The starting design is a nanobody that lies across several strands and their neighboring loops on its target, a DNA-binding protein from Enterobacterales.

Target: MANYGLFVKGKMLGARQRPKVNGQGYYNEIGVGLEIPDGFGGTKSDQVIIRVSQSLVNAGLMNQANSFVGKLVQIPVYVRAWSMEGRDGVTYNLSNDAAITEIKG

Starting design: QVKLQESGGGLVQPGGSLRLSCASSVPISSFSAMGWYRQAPGKQRELVAGIPDGGIPFYADSVKGRFTISRDDAKNTVFLQMNSLTTEDTAVYYCNALLQRGGNLYKYWGQGTQVTVSS

Structure prediction before any mutation:
């Protein structure tokens, strides 16, 4: 069990499949809802989309994610960054051997 | 060792089409993004199209709607379909791949393939 690393903590939104652009097949994803400070003493909603590898899909991760919809979870991730001439971004990926952990308090 | 090999360039008339390919010596799923750049004589190299792993492709304004980037992970290949070509598209086209390792982002380039659009 990993004790260190990057985690996304938030409300489980569930699992989805997104068709690959100009290709065959699907990306497997889970969504996590965030509440981020708005600078005025409140919060605004946001979300993070986490890629799920085929091996984790085969291990039941998408079904596990759907069973946690609405619950506060902690999800281990790794981040892959890219930058191309003034455009940049990151993708969040579910860590290998990952488990979704419900946080109860 | 990462190696990228472009193919599919050549001479084409205005209005024509070409399809460029970029074969990788390693799985392209290992890259955080791949893309195509081009460099015309006397000009700076410029982004043409990019495809982040798991993300949405994006395009330079000058090619949007005419060019399509795609990938085939099973073949370790990225493609650029170029339609409705004009003389403004004449350039050397370079395949680019980004590898994220730890805190570093490594860039790899192919040797380039010439695309010439002329009557």

Numbering is sequential along each chain. The binder's CDR1 meets target Arg80 and Ala81, CDR2 reaches from target Val21 to Arg87, and CDR3 covers target Trp82 through Met84. The framework touches target Asn22 and Glu85. All structures and outcomes are computed, not measured. Each design is compared with the incumbent, the best so far.

In the binder, CDR2's Gly54 makes a backbone hydrogen bond to target Arg18, and CDR3's Leu98 rests on target Trp82, Ser83 and Met84. What would you expect from Gly54Glu+Leu98Ile? Expect weaker binding. Glu54 bonds to target Tyr27 instead, and Ile98 loses target Ser83. Either swap could be responsible.

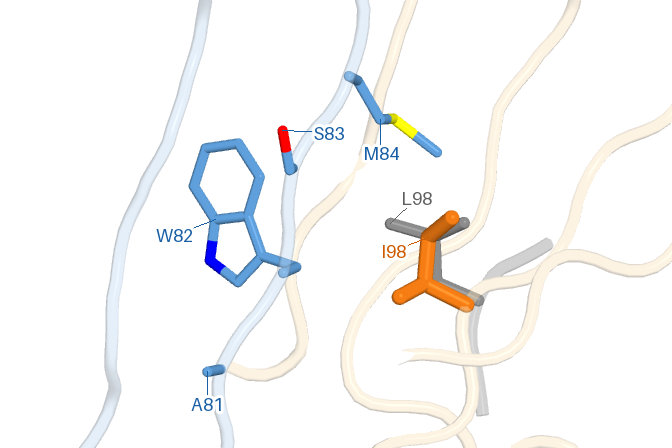
Leu98Ile beside target Trp82, Ser83 and Met84, with the old side chain gray, the new orange and the target blue. Here and below, any dashes link polar atoms that lie close in one sampled model; the text follows the consensus of the predictions, so the two can differ.

In CDR2, Ile56 grazes target Arg18 and Val21, while Phe58 lies against target Trp82, Met84 and Arg87. Does Ile56Leu+Phe58Gly weaken or strengthen the grip? It greatly weakens the predicted grip, and no reliable pose emerges. Removing so well-connected a ring is the likelier cause.

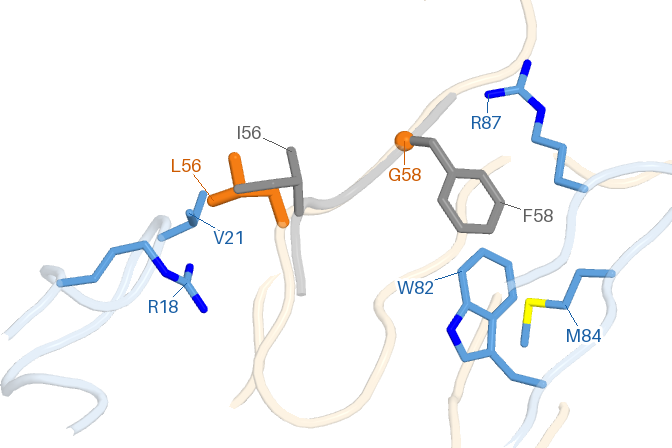
Ile56Leu+Phe58Gly laid onto the incumbent's pose, near target Val21, Trp82, Met84 and Arg87.

CDR2's Tyr59 bonds to target Arg87 through its backbone, and Leu98 still covers target Trp82 through Met84. Judge Tyr59Ala+Leu98Glu: does binding drop? No, predicted binding climbs, making this the incumbent. Ala59 keeps the bond, which needs no ring. Glu98 still leans on target Trp82 and Met84 and adds a hydrogen bond to target Ser83's backbone, a plausible source of the gain.

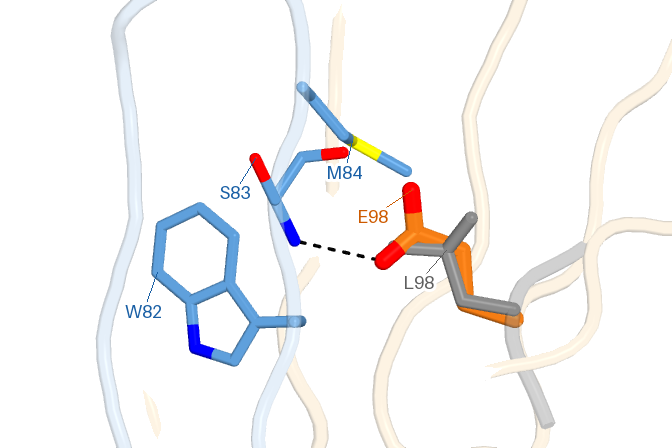
Leu98Glu beside target Trp82, Ser83 and Met84.

CDR1's Ser32 hydrogen-bonds to target Ala81's backbone, and Ala59 holds target Arg87. Is Ser32Leu+Ala59Tyr predicted to strengthen or weaken binding? To weaken it. Tyr59 keeps the backbone bond, but Leu32 merely rests on target Arg80, and binder Glu98 loses its packing. Position 32 may need a polar side chain.

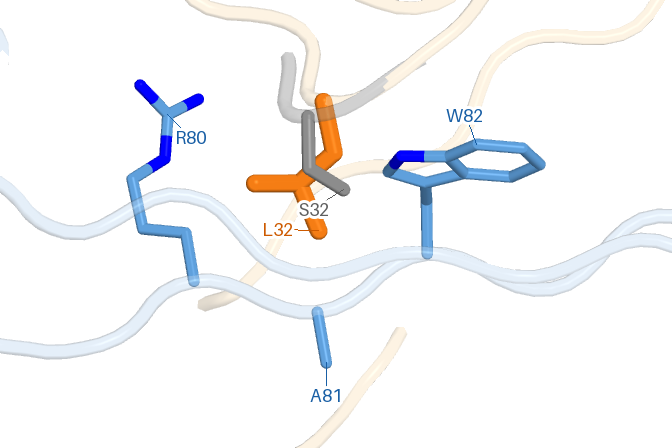
Ser32Leu beside target Arg80, Ala81 and Trp82.

CDR2's Pro52 sits against target Trp82. Before Pro52His goes on an order sheet, does it hurt binding? Yes, predicted binding suffers. His52 keeps Trp82 and reaches target Thr91, but binder Gly54 loses target Tyr27, and binder Pro57 and Arg71 lose target Asn22. The larger residue probably shifts the loop.

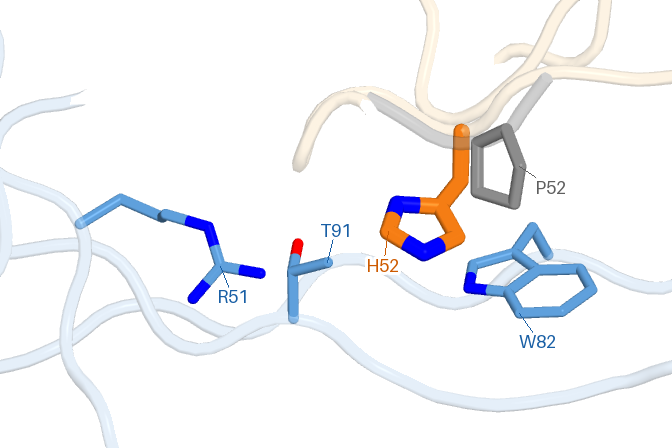
Pro52His beside target Arg51, Trp82 and Thr91.

Ser32 bonds to target Ala81, and its neighbor Ala33 touches target Trp82. With Ser32Pro+Ala33Pro, does the binder become less sticky? Yes, in the model. The prolines cover target Arg80, Trp82 and Met84, but the serine's bond disappears, as do binder Glu98's packing and hydrogen bond. A stiffened CDR1 may seat the binder less well.

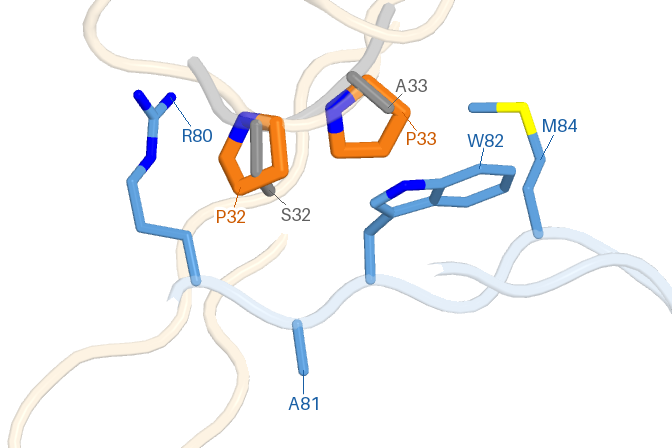
Ser32Pro+Ala33Pro beside target Arg80, Ala81, Trp82 and Met84.

In CDR2, Ile51 and Ile56 both brush target Val21, and Ile51 also skims target Asn22. What would you expect from Ile51Pro+Ile56Thr? Expect much weaker binding. Pro51 meets target Trp82, Thr56 finds no lasting partner, and binder Gly54 loses target Tyr27. Proline, which restricts the backbone, may distort CDR2.

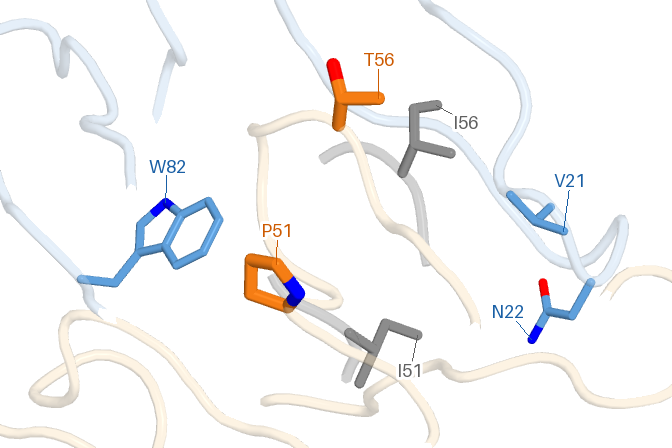
Ile51Pro+Ile56Thr near target Val21, Asn22 and Trp82.

CDR1's Phe31 grazes target Arg80, Pro57 lies on target Val21 and Asn22, Phe58 covers target Trp82, Met84 and Arg87, and Ala59 bonds to that arginine. Does Phe31Leu+Pro57Thr+Phe58Tyr+Ala59Tyr weaken or strengthen the grip? It sharply weakens the modeled grip. Leu31 still grazes Arg80, but Thr57 and Tyr59 lose touch, and Tyr58 keeps only Arg87. Lost CDR2 packing is the likely cost.

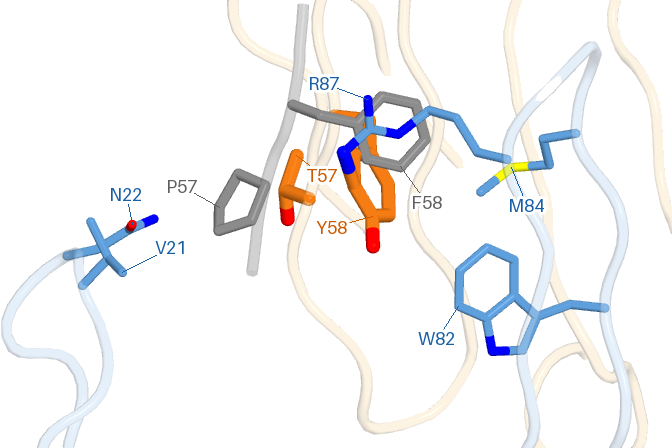
Pro57Thr+Phe58Tyr near target Val21, Asn22, Trp82, Met84 and Arg87.

Phe58 and Ala59 meet target Arg87, Glu98 bonds to target Ser83, and CDR3's Leu105 covers target Ala81 and Trp82. Judge Phe58Met+Ala59Leu+Glu98Val+Leu105Ile: does binding drop? Yes, the predicted drop is steep. Met58 keeps the ring's partners, but Leu59 and Val98 make only glancing contact, and Ile105 loses Trp82. The vanished hydrogen bonds may contribute.

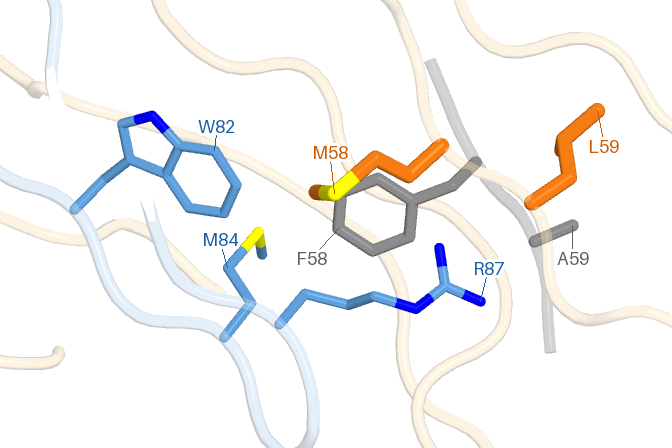
Phe58Met+Ala59Leu beside target Trp82, Met84 and Arg87.

Phe31 skims target Arg80, Gly54 bonds to target Arg18 and Tyr27, Pro57 rests on target Val21 and Asn22, and CDR3's Asn96 brushes target Met84. Is Phe31Arg+Gly54Ile+Pro57Leu+Asn96Pro predicted to strengthen or weaken binding? To weaken it severely, with no trustworthy pose. Replacing glycine and proline could reshape CDR2, though no swap can be singled out.

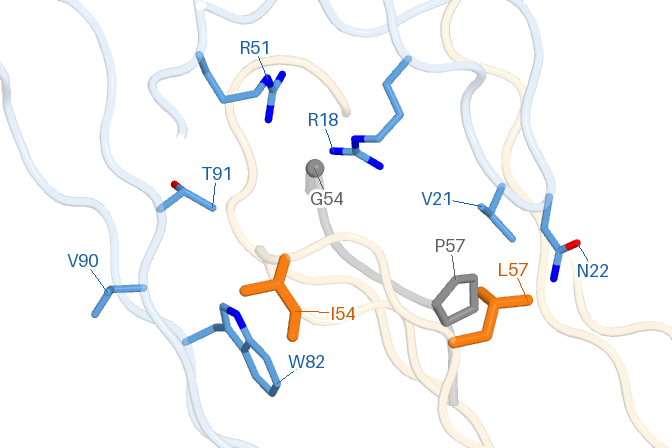
Gly54Ile+Pro57Leu laid onto the incumbent's pose, near target Arg18, Val21 and Asn22.

Phe31 only skims target Arg80, Ile51 and Ile56 brush target Val21, and Ser32 bonds to target Ala81. Would Phe31Leu+Ser32Asp+Ile51Tyr+Ile56Leu hurt binding? No, it is predicted to help, and all four swaps carry forward. Asp32 forms a salt bridge with Arg80, and Leu31's backbone bonds there too. Tyr51 lies on Val21 and hydrogen-bonds to its backbone, while Leu56 remains marginal. Charge pairing and tyrosine's longer reach probably both contribute.

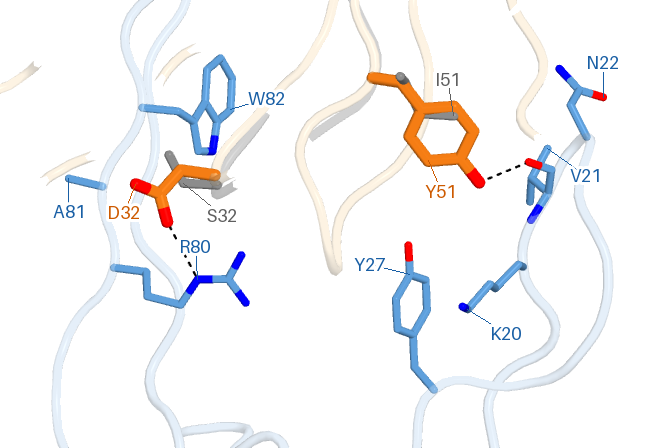
Ser32Asp+Ile51Tyr near target Val21, Asn22, Arg80 and Ala81.

Pro52 touches target Trp82, and CDR3's Lys107 bonds to target Ser83's backbone. With Pro52Phe+Lys107Asp, does the binder become less sticky? Yes, far less by prediction, and its placement is uncertain. Phenylalanine may crowd the site, echoing histidine, and aspartate cannot donate a hydrogen bond as lysine does.

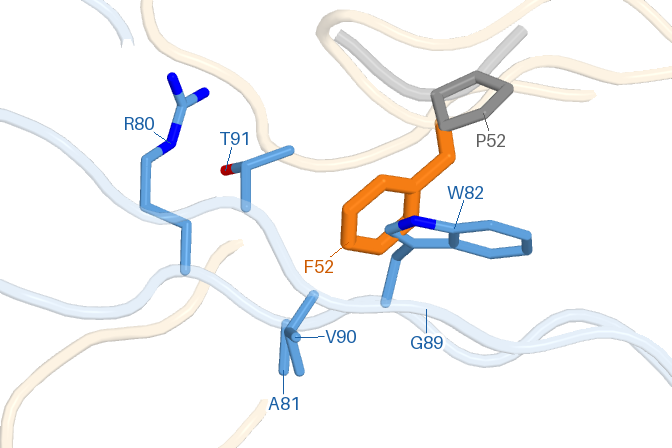
Pro52Phe laid onto the incumbent's pose, near target Arg80, Trp82 and Thr91.

CDR3's Gly103 has no consistent contact with the target. What would you expect from Gly103Tyr? Expect stronger binding, and a new incumbent. Tyr103 has no lasting partner either, so its own contacts cannot explain the gain. Binder Gln100 gains contacts with target Arg80 and binder Asp53 bonds to target Tyr27, while CDR1 loses backbone bonds to Arg80. The effect may be indirect, through loop shape.

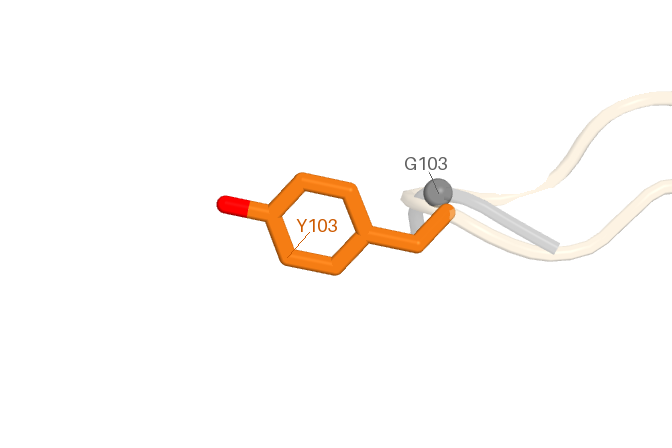
Gly103Tyr, with no target residue close enough to draw.

Asp32 pairs with target Arg80, and Tyr51 holds target Val21. Does the reversion Asp32Ser+Tyr51Ile weaken or strengthen the grip? It weakens the predicted grip. Ser32 regains target Ala81 and binder Asp53 pairs with Arg80, but Ile51 only brushes Val21. This supports Asp32 and Tyr51 together without separating their contributions.

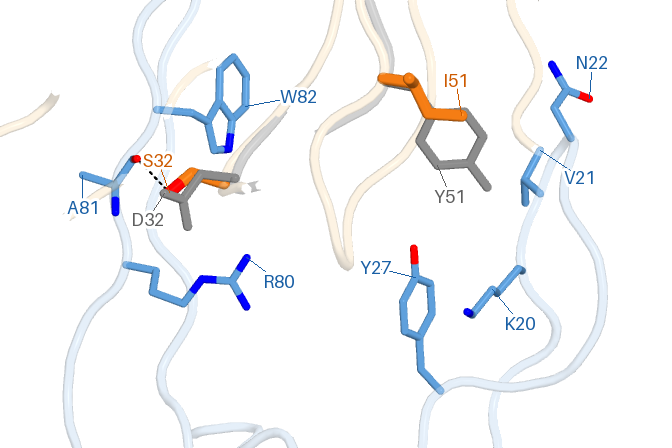
Asp32Ser+Tyr51Ile near target Val21, Asn22, Arg80 and Ala81.

Along CDR2, Gly50 grazes target Met84, Gly54 bonds to target Arg18 and Tyr27, Pro57 rests on target Val21, and Phe58 covers target Trp82, Met84 and Arg87. Judge Gly50Ile+Gly54Trp+Pro57Tyr+Phe58Ile: does binding drop? Yes, predicted binding plunges, and no dependable pose is found. The added bulk probably overfills a close-fitting loop.

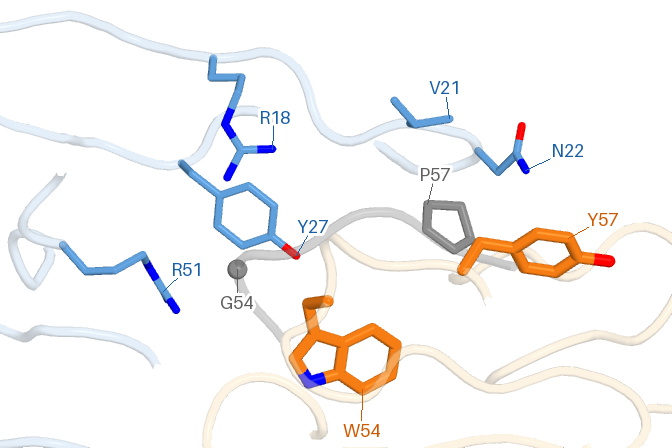
Gly54Trp+Pro57Tyr laid onto the incumbent's pose, near target Arg18, Val21 and Tyr27.

Pro57 lies on target Val21, and Ala59 now only skims target Arg87. Is Pro57Tyr+Ala59Gly predicted to strengthen or weaken binding? To weaken it greatly, again without a reliable pose. Losing proline while gaining glycine may leave CDR2 too flexible.

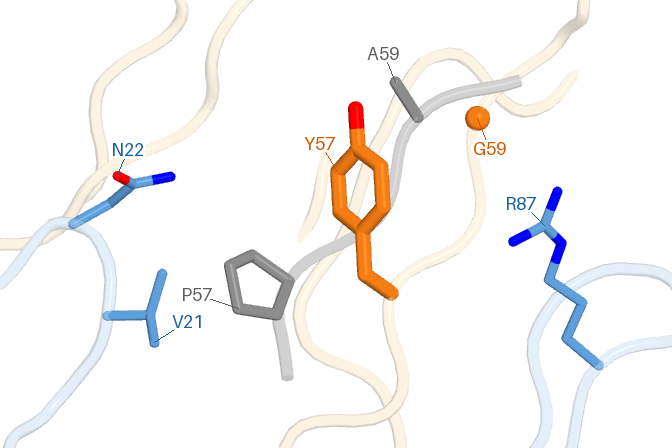
Pro57Tyr+Ala59Gly laid onto the incumbent's pose, near target Val21, Asn22 and Arg87.

The best design overall carries Phe31Leu+Ser32Asp+Ile51Tyr+Ile56Leu+Tyr59Ala+Leu98Glu+Gly103Tyr. Its interface is modeled with confidence, and it is predicted to bind far better than the start.

Final design: QVKLQESGGGLVQPGGSLRLSCASSVPISSLDAMGWYRQAPGKQRELVAGYPDGGLPFAADSVKGRFTISRDDAKNTVFLQMNSLTTEDTAVYYCNAELQRGYNLYKYWGQGTQVTVSS

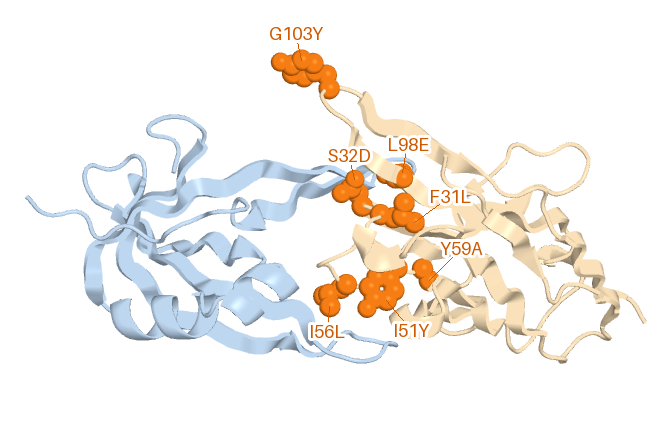
The final complex, with the target pale blue, the binder pale orange and the changed side chains as orange spheres.

The predictions favor a binder that covers target Trp82 and Met84 with nonpolar groups, here Ala33, Pro52, Phe58 and Leu105. Around that patch they favor acids, with binder Asp32 facing target Arg80 and binder Asp53 facing target Arg51. They also favor side chains that hydrogen-bond to the target's backbone: Tyr51 at target Val21, and Glu98 and Lys107 at target Ser83. Tyrosine at binder position 103 helps for reasons that remain unclear.

They disfavor larger rings at binder position 52, leucine or proline at 32, proline at 51, and branched nonpolar replacements at 98. Every design that replaces binder Gly54, Pro57 or Phe58 is predicted to bind more weakly. Those swaps always come with others, but the safer choice is to preserve CDR2's glycine, prolines and phenylalanine and add polar contacts around them.